Substitutions in an antibody Fv modelled against a DUF3263 protein

The starting design was an antibody Fv, with paired heavy and light variable domains, placed against a DUF3263 domain-containing protein from Nocardioides zeae.

Target sequence: MDDVTVTLTQDEALVVWAALRRWNDSDALDGLLLDGEPTALHRLLGALRDTLAATEGVEPSQVGAARSRLAG

Starting design: VH: QVQLVESGGGLVQPGRSLRLSCAASGFTLSKYIMHWVRQVPGKGLEWVSGIGSRSGSTVYADFVKGRFTIARDNAKNSLFLQMNSLRAEDTALYYCAKSSLSPDDVDDDEDVWGQGTTVTVSS VL: AIQMTQSPSSLSASVGDRVTITCRTSQTIYGSLNWYQQKPGKAPKLLIYDIPFLQSGVPSRFSGSGYGTDFTLTISSLQPEDFATYFCQQKYRKIWAFGQGTKVEIK

The two are predicted to dock like this:
């Protein structure tokens, strides 16, 4: 299996993780996703969760500030 | 404050019907996936049904499919469970519950559960 | 539908004990796996969400871990208020699934 590595800032990782969590606990993407896409998104959610949980100084409560910084 | 209150439980004979209600306050019910979960006293939690936030699409556990219908009335900010062809094994405490998040929320919400309404199916 | 099996189904423990409860799933979990606490006569209360994250107000003696199909809730030093039934839960969009529960009782 060929892996692909990407680099995200801490803010980007927090915000993407939060967005995927929100979509997983809602039906925002119902009817929009093609075959395979839900699996890929859920695997990305898991990878971001694991990485963020292992990152010292990062807390879910920081998501709001991270969104604000990215929105500019 | 955020609250869910179930009602409509009671004693009913097998084969009959019952309609449960769940009134939401402190939030807009249609923004969230809403669920019914039941619990036989002394036993575990069983997920019964879910209804999508905006689309209103519905899903059901296999053991109730075809007998129960989940519905939402946005004007009343209320969730319903129509239970037909009731069986003794449907005897349980029925909770309604809100999903933690919605597509439009910018911050995490907490899960919210009602206190439940008891359904007893016996002769 | 995903099957979730908790071990043990019940246990007896004393205040101060370290308690470990496992949840094994029939398929790999990529979505949210959560833990709930339920006391008699009360609705379930969210304890841990999305594997390791503590819900607001939950004491640090609770911890969650796991990956794939094997997940663990640990209480590092059991307190009197921790005698309850614990459930693992998967959320996958409109579908929820629960483990059968683990009852933690006073020894």
């Amino acid at each position: 299996m060929d892996d692909v590595t990407v680099t995200l800032t801490q803010d980007e990782a927090l915000v993407v993780w939060a967005a995927l969590r929100r979509w997983n606990d809602s039906d925002a993407l119902d009817g929009l996703l093609l075959d395979g896409e839900p699996t890929a998104l859920h695997r990305l959610l898991g990878a971001l969760r694991d990485t963020l949980a292992a990152t010292e100084g990062v807390e879910p409560s920081q998501v709001g500030a991270a969104r604000s910084r990215l929105a500019g | 404050q955020v609250q869910l209150v179930e009602s409509g439980g009671g004693l009913v004979q097998p084969g009959r019907s019952l309609r449960l209600s769940c009134a939401a306050s402190g939030f807009t019910l249609s923004k969230y996936i809403m669920h019914w979960v039941r619990q036989v006293p002394g036993k575990g939690l069983e997920w019964v049904s879910g209804i999508g936030s905006r689309s209103g699409s519905t899903v059901y556990a296999d053991f109730v499919k075809g007998r129960f219908t989940i519905a939402r009335d946005n004007a009343k900010n209320s969730l319903f469970l129509q239970m037909n062809s009731l069986r003794a094994e449907d005897t349980a405490l029925y909770y309604c519950a809100k999903s933690s998040l919605s597509p439009d929320d910018v911050d995490d919400d907490e899960d919210v559960w009602g206190q439940g309404t008891t359904v007893t199916v016996s002769s | 539908a995903i099957q979730m099996t908790q071990s043990p189904s019940s246990l007896s423990a004393s205040v101060g004990d370290r308690v470990t409860i496992t949840c094994r799933t029939s398929q790999t979990i990529y979505g949210s796996l959560n833990w709930y606490q339920q006391k008699p006569g009360k609705a379930p209360k969210l304890l841990i969400y999305d594997i390791p994250f503590l819900q607001s107000g939950v004491p640090s003696r609770f911890s969650g871990s796991g990956y794939g199909t094997d997940f663990t809730l640990t209480i590092s030093s059991l307190q009197p208020e921790d005698f309850a039934t614990y459930f693992c839960q998967q959320k996958y969009r409109k579908i929820w699934a629960f483990g059968q529960g683990t009852k933690v009782e006073i020894k």

Numbering runs sequentially along each chain rather than following an antibody scheme, and binder residues are labelled heavy or light. All structures and binding effects here are model predictions, and experiments might show otherwise.

The heavy chain met the target around an acidic loop, with CDR-H2 hydrogen bonding to target D27 and CDR-H3 lying against target R21, R22, D25, S26 and A28. The light chain covered a helical face, with CDR-L2 on target W17, R21 and R49 and CDR-L1 beside target H42 and R43, while CDR-L3 formed salt bridges to target D25 and D30. Each mutant was built on, and compared with, the baseline: the best design up to that point.

1. The first mutant combined heavy L101Y and light S32L. Heavy L101 had rested against target R21, R22 and D25, with a backbone hydrogen bond to D25, while light S32 only grazed target N24. The complex was predicted to form more readily, and this became the baseline. The tyrosine kept those neighbours and hydrogen bonded to target R21, and the leucine reached target L45. Both larger side chains plausibly filled the interface better, though their contributions could not be separated.

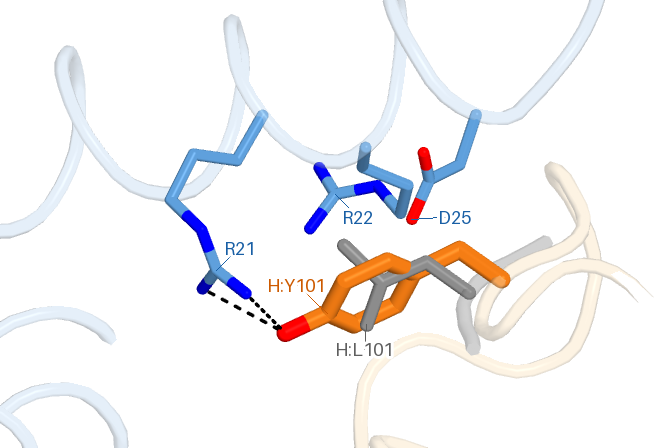
Heavy L101Y beside target R21, R22 and D25, with the old side chain gray, the new one orange and target residues blue. Here and below, any dashes link polar atoms that lie close in one sampled model; a bond that most other predictions lack is treated as absent in the text.

2. Light K91S replaced a lysine that formed a salt bridge with target D25 and a backbone hydrogen bond to target N24. It was predicted to be detrimental to binding and was set aside. Serine kept only the backbone bond. Losing the charge pair may have mattered in this baseline, although contacts also shifted elsewhere, including around light D50.

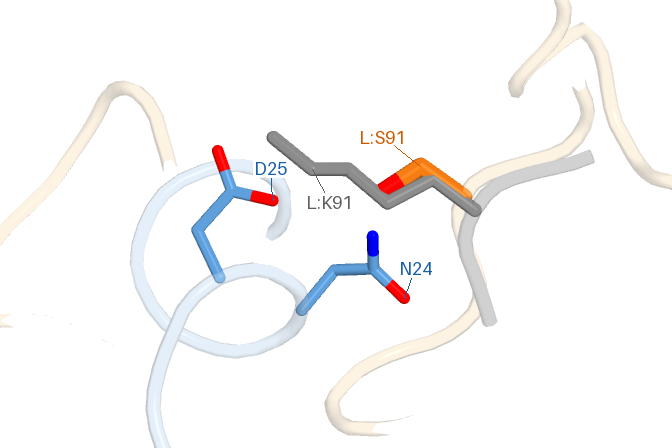
Light K91S with target N24 and D25.

3. Heavy D104E and light I51Q were combined with light K91S. Heavy D104 had no steady contact, light I51 lay against target R49, and light K91 engaged target N24 and D25. The predicted effect was weaker binding, so the baseline stood. The glutamate found no partner and the glutamine made a backbone hydrogen bond to target R49. The salt bridge to target D25 disappeared again, and the hydrogen bond from heavy Y101 to target R21 was also lost; either loss could have contributed.

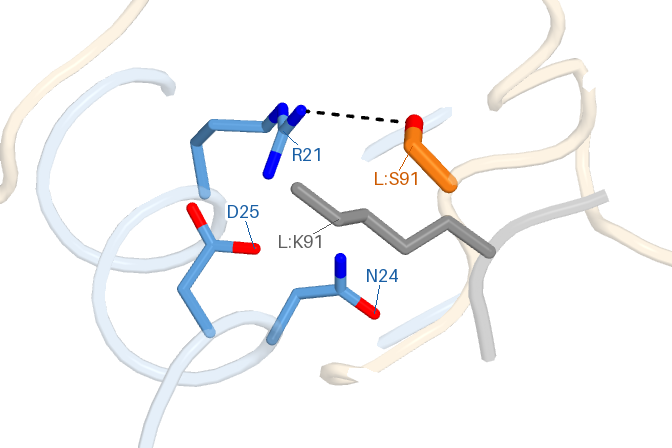
Light K91S with target R21, N24 and D25.

4. Light P52V exchanged a proline that leaned on target R49. The complex was expected to form about as readily, and the proline stayed. Valine made the same contact, suggesting that either compact nonpolar residue served, although heavy Y101 lost touch with target R21.

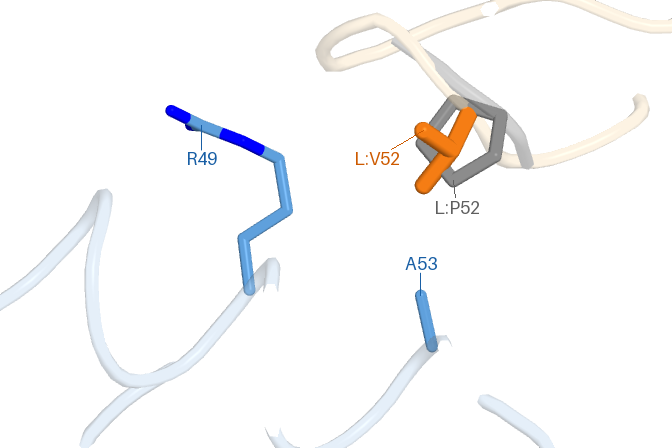
Light P52V near target R49 and A53.

5. This mutant carried heavy G52S, light I51Q and light P52V. The glycine had only brushed target D27, and both light residues lay against target R49. The set was predicted to benefit binding and became the baseline. The serine hydrogen bonded to target D27, a natural pairing of hydroxyl and carboxylate. Both new light residues stayed on target R49, and the valine also reached target A53. These added contacts may have helped, but no single substitution could be credited.

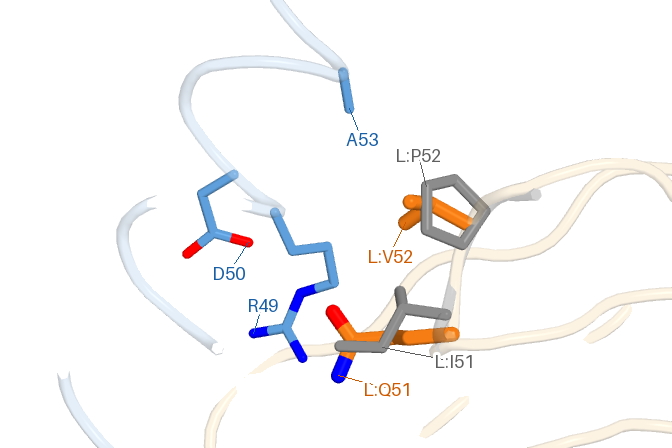
Light P52V and I51Q beside target R49, D50 and A53.

6. Heavy S52K replaced the serine just introduced against target D27. Modelled binding was neither stronger nor weaker, so serine remained. Lysine still touched target D27 but traded the hydrogen bond for a salt bridge to target D30, apparently an even exchange on this acidic loop.

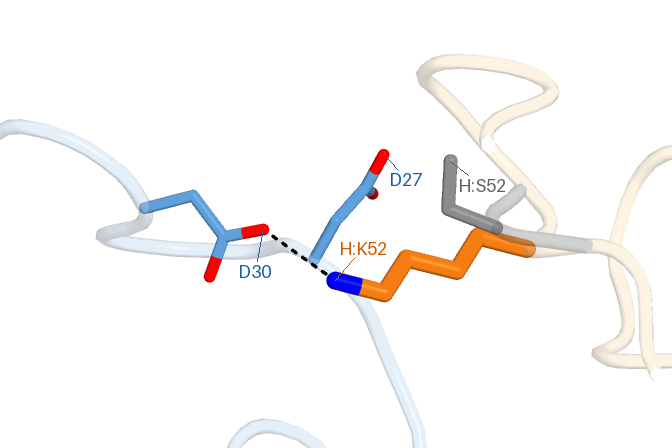
Heavy S52K with target D27 and D30.

7. Light Y30W and L32R altered residues that lay against target H42 and R43, and target R21 and L45, respectively. The complex was predicted to form less readily, and neither was kept. Tryptophan preserved the tyrosine's contacts. Arginine gained a salt bridge to target D25 but left target L45 and brought its positive charge close to target R21. Repulsion and lost hydrophobic contact were plausible costs, though the tryptophan could have shared responsibility.

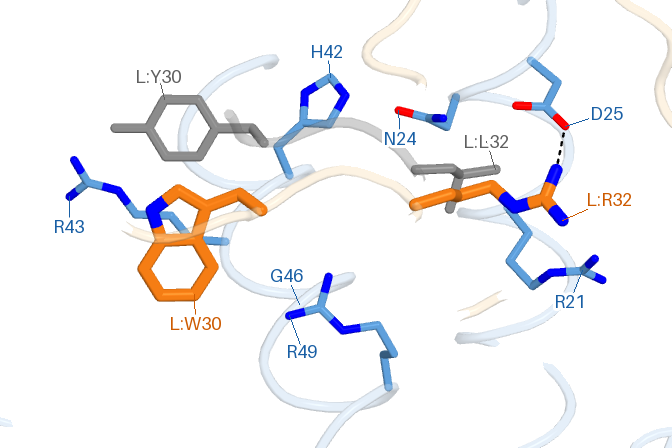
Light Y30W and L32R among target R21, D25, H42 and R43.

8. Light D50A removed a carboxylate that, in this baseline, made only light contact with target W17, R21 and R49. It was predicted to be highly detrimental and was dropped. Alanine still grazed target W17 and R49. Such small contact changes hardly explained the result; a negative charge near two arginines probably mattered more than direct contact suggested.

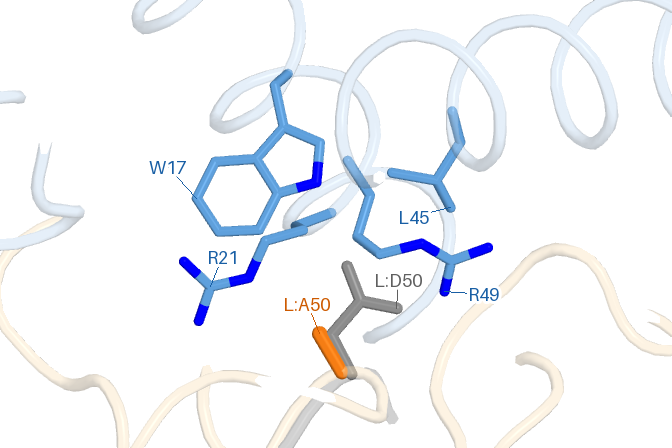
Light D50A near target W17, R21, L45 and R49.

9. Heavy I33V was paired with heavy D104E. The isoleucine touched target D25 and S26, while the aspartate had no lasting partner. The expected effect on binding was negligible, and the baseline was retained. The shorter valine kept only target D25 and the glutamate remained unengaged, so both conservative changes seemed tolerable.

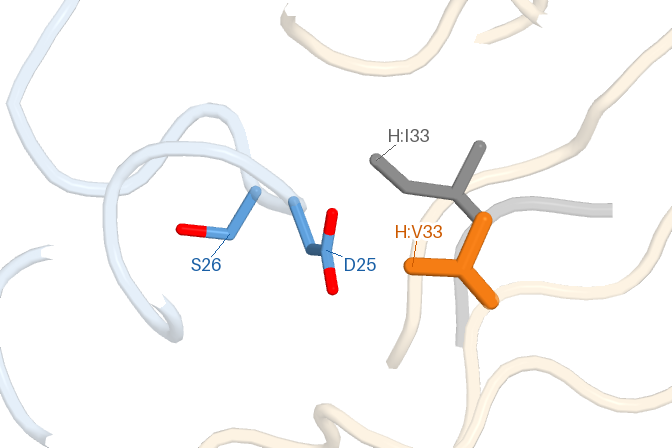
Heavy I33V beside target D25 and S26.

10. Heavy S55D and light D50G replaced a serine hydrogen bonded to target D27 and the aspartate near target W17, R21 and R49. The complex was predicted to form far less readily, and the mutant was discarded. Heavy D55 made no steady contact, as might be expected of an acid near an acidic loop, and light G50 merely skimmed target R49. Given the earlier alanine result, losing the light-chain carboxylate could have accounted for much of the decline.

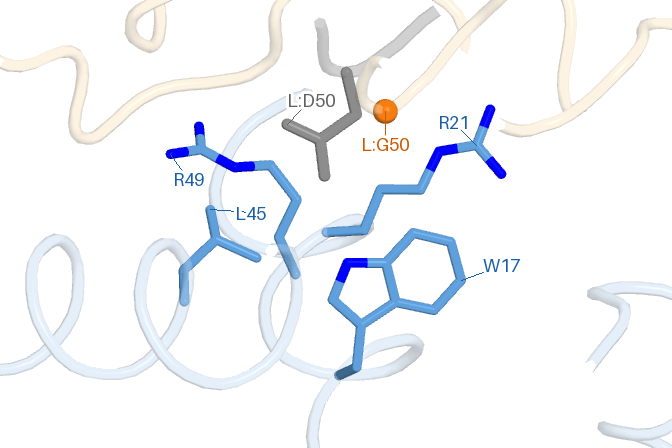
Light D50G with target W17, R21, L45 and R49.

11. Light F53V replaced a ring that contacted target W17, R49, A53 and P60. It was predicted to be severely detrimental, so phenylalanine stayed. Valine reached only target P60 and was probably too small to span this largely nonpolar patch.

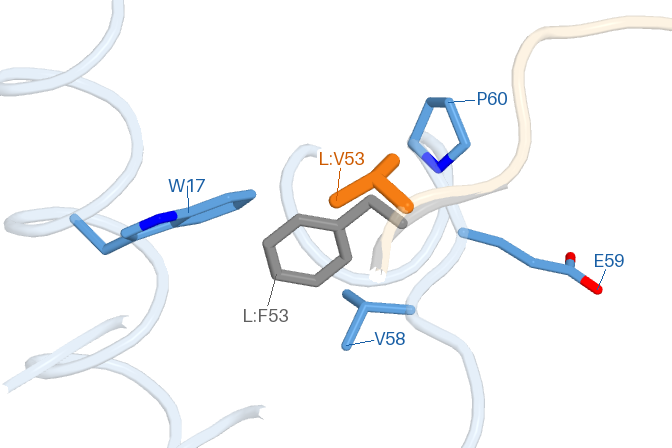
Light F53V near target W17, V58, E59 and P60, with the old binder laid onto the new pose.

12. Heavy I33V, heavy S55Y and light L32A came together. The old residues had engaged target D25 and S26, target D27, and target R21 and L45, respectively. The computed effect was much weaker binding, and none was adopted. Valine and alanine made only glancing contacts, and tyrosine made no steady one. Since heavy I33V had been tolerated earlier, the lost hydrogen bond to target D27 and the lost leucine contacts were the likelier causes.

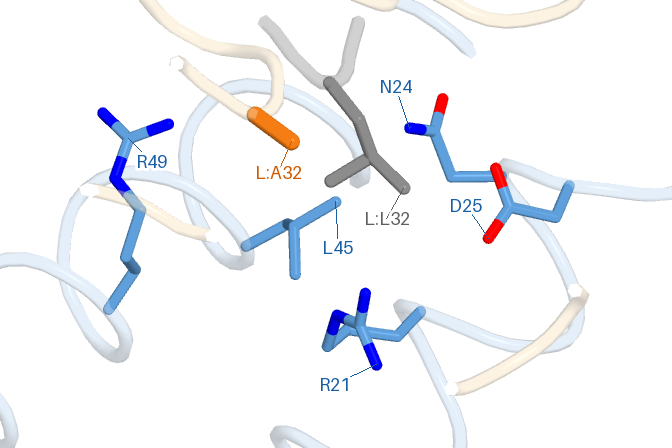
Light L32A with target R21, N24, D25, L45 and R49.

13. Light F53L put leucine in place of the ring spanning target W17, R49, A53 and P60. The complex was expected to form much less readily, leaving the baseline unchanged. Leucine retained target W17 and P60 but missed R49 and A53, and light V52 also slipped off target R49. Hydrophobicity alone seemed insufficient without the ring's flat shape and reach.

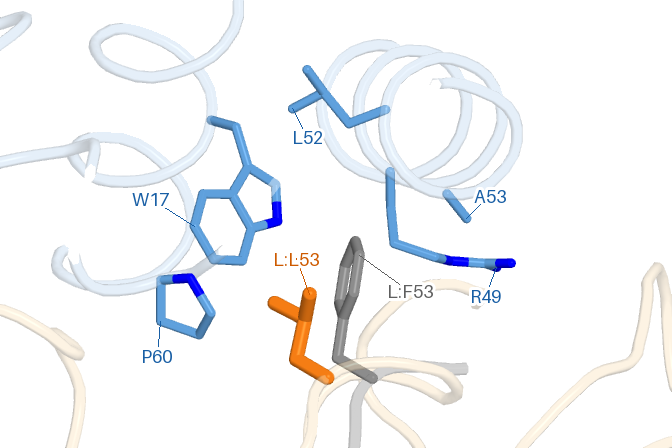
Light F53L among target W17, R49, L52, A53 and P60.

14. Heavy D104L accompanied light D50G. The heavy aspartate lacked a steady contact, while the light one sat near target W17, R21 and R49. The pair was predicted to be strongly detrimental and was not kept. Leucine found no partner, and glycine only brushed target R49. Light V52 and F53 both lost target R49, and new hydrogen bonds from light I29 and Q51 evidently did not compensate. The aspartate at light 50 may therefore also have helped position its loop.

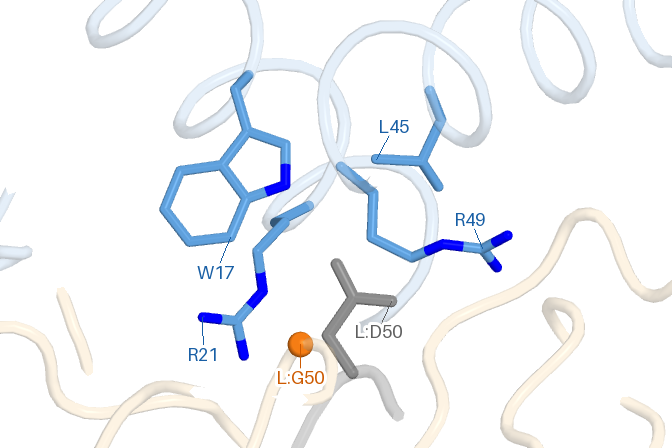
Light D50G beside target W17, R21, L45 and R49.

15. Heavy D104Y and light F53Y changed the unengaged aspartate and the ring against target W17, R49, A53 and P60. The predicted effect was weaker binding, so the baseline held. Heavy Y104 reached target P60 and S61, but light Y53 lost target R49 and A53, as leucine had. The added hydroxyl may have displaced the ring, although the second tyrosine complicated that reading.

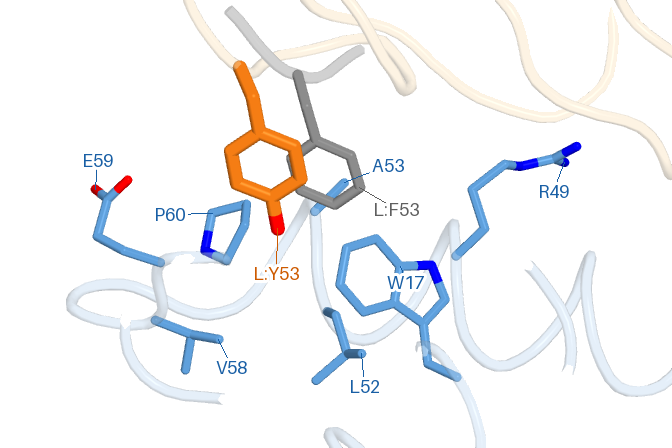
Light F53Y with target W17, R49, A53 and P60.

16. Heavy D111P was combined with light K91S. The aspartate had no steady target contact, and the lysine still bonded to target N24 and D25. The complex was predicted to form more readily, and both were carried forward. Proline made no steady contact, serine kept only the backbone bond to target N24, and light D50 gained a backbone hydrogen bond to target R49. The contacts did not clearly explain the gain. Proline might have shaped CDR-H3, or the changed baseline might have suited serine better; either way, the salt bridge to target D25 appeared dispensable here.

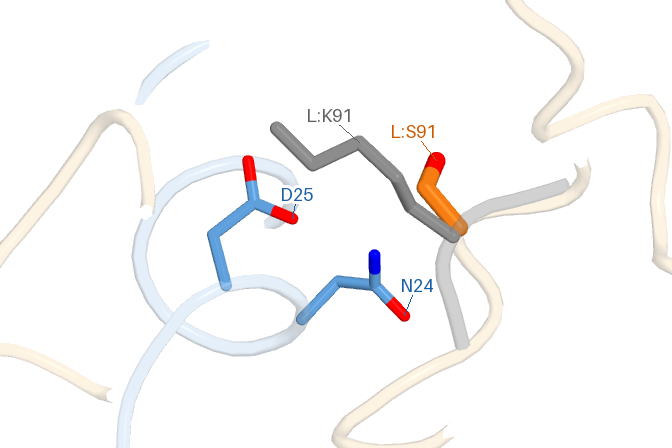
Light K91S beside target N24 and D25.

17. Light R93S replaced an arginine that touched target H42 and made a backbone hydrogen bond to target N24. It was predicted to be beneficial and became the baseline. Serine had no steady contact, and heavy S52 lost its hydrogen bond to target D27, so contacts offered no explanation. Removing a long, positively charged side chain near an arginine-rich surface may have helped.

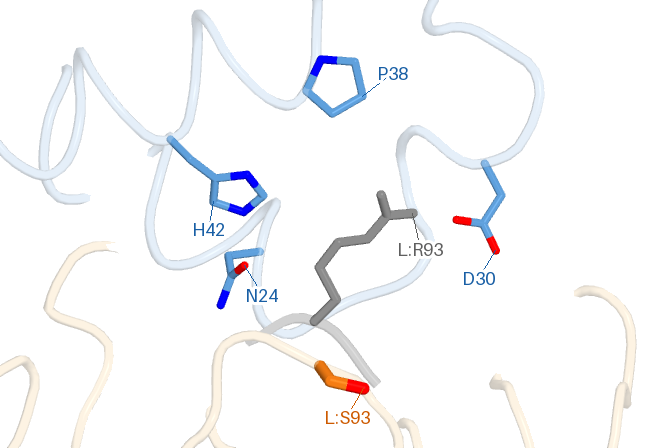
Light R93S near target N24, D30, P38 and H42.

That last mutant was the best overall, predicted to bind far better than the start, with a confidently modelled interface. It carried heavy G52S, L101Y and D111P and light S32L, I51Q, P52V, K91S and R93S.

Final design: VH: QVQLVESGGGLVQPGRSLRLSCAASGFTLSKYIMHWVRQVPGKGLEWVSGISSRSGSTVYADFVKGRFTIARDNAKNSLFLQMNSLRAEDTALYYCAKSSYSPDDVDDDEPVWGQGTTVTVSS VL: AIQMTQSPSSLSASVGDRVTITCRTSQTIYGLLNWYQQKPGKAPKLLIYDQVFLQSGVPSRFSGSGYGTDFTLTISSLQPEDFATYFCQQSYSKIWAFGQGTKVEIK

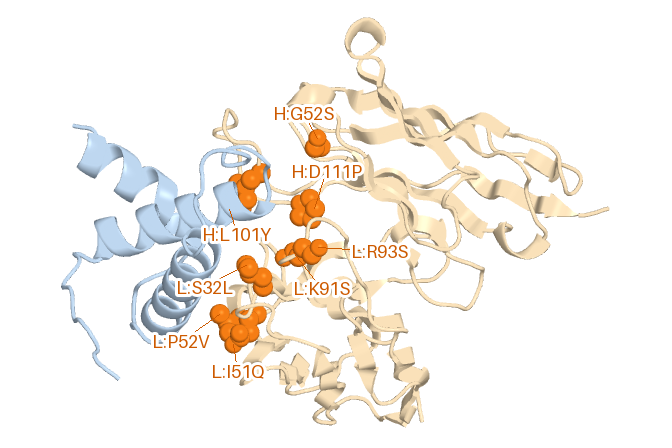
The final complex, with the target pale blue, the binder pale orange and side chains that differ from the start shown as orange spheres.

The predictions most clearly favored two CDR-L2 residues that were present from the start. One was phenylalanine at light 53, spanning target W17, R49, A53 and P60. The other was aspartate at light 50, which in the final model hydrogen bonded to target W17 and formed a salt bridge with target R49. With less certainty, because they arrived together, the predictions favored leucine at light 32 against target L45 and tyrosine at heavy 101 along target R21, R22 and D25.

At target D27, the favored designs offered hydrogen-bond donors and positive charge, finally from heavy S53 and R54. In CDR-L3 they ended with small serines at light 91 and 93, the former only in combination with heavy D111P, and proline at heavy 111 apparently needed no target contact.

Above all, the predictions argued against aliphatic residues at light 53 and against removing the carboxylate at light 50. Arginine or alanine at light 32, aspartate or tyrosine at heavy 55, and tyrosine at light 53 were also suspect, though each was tested only alongside other substitutions.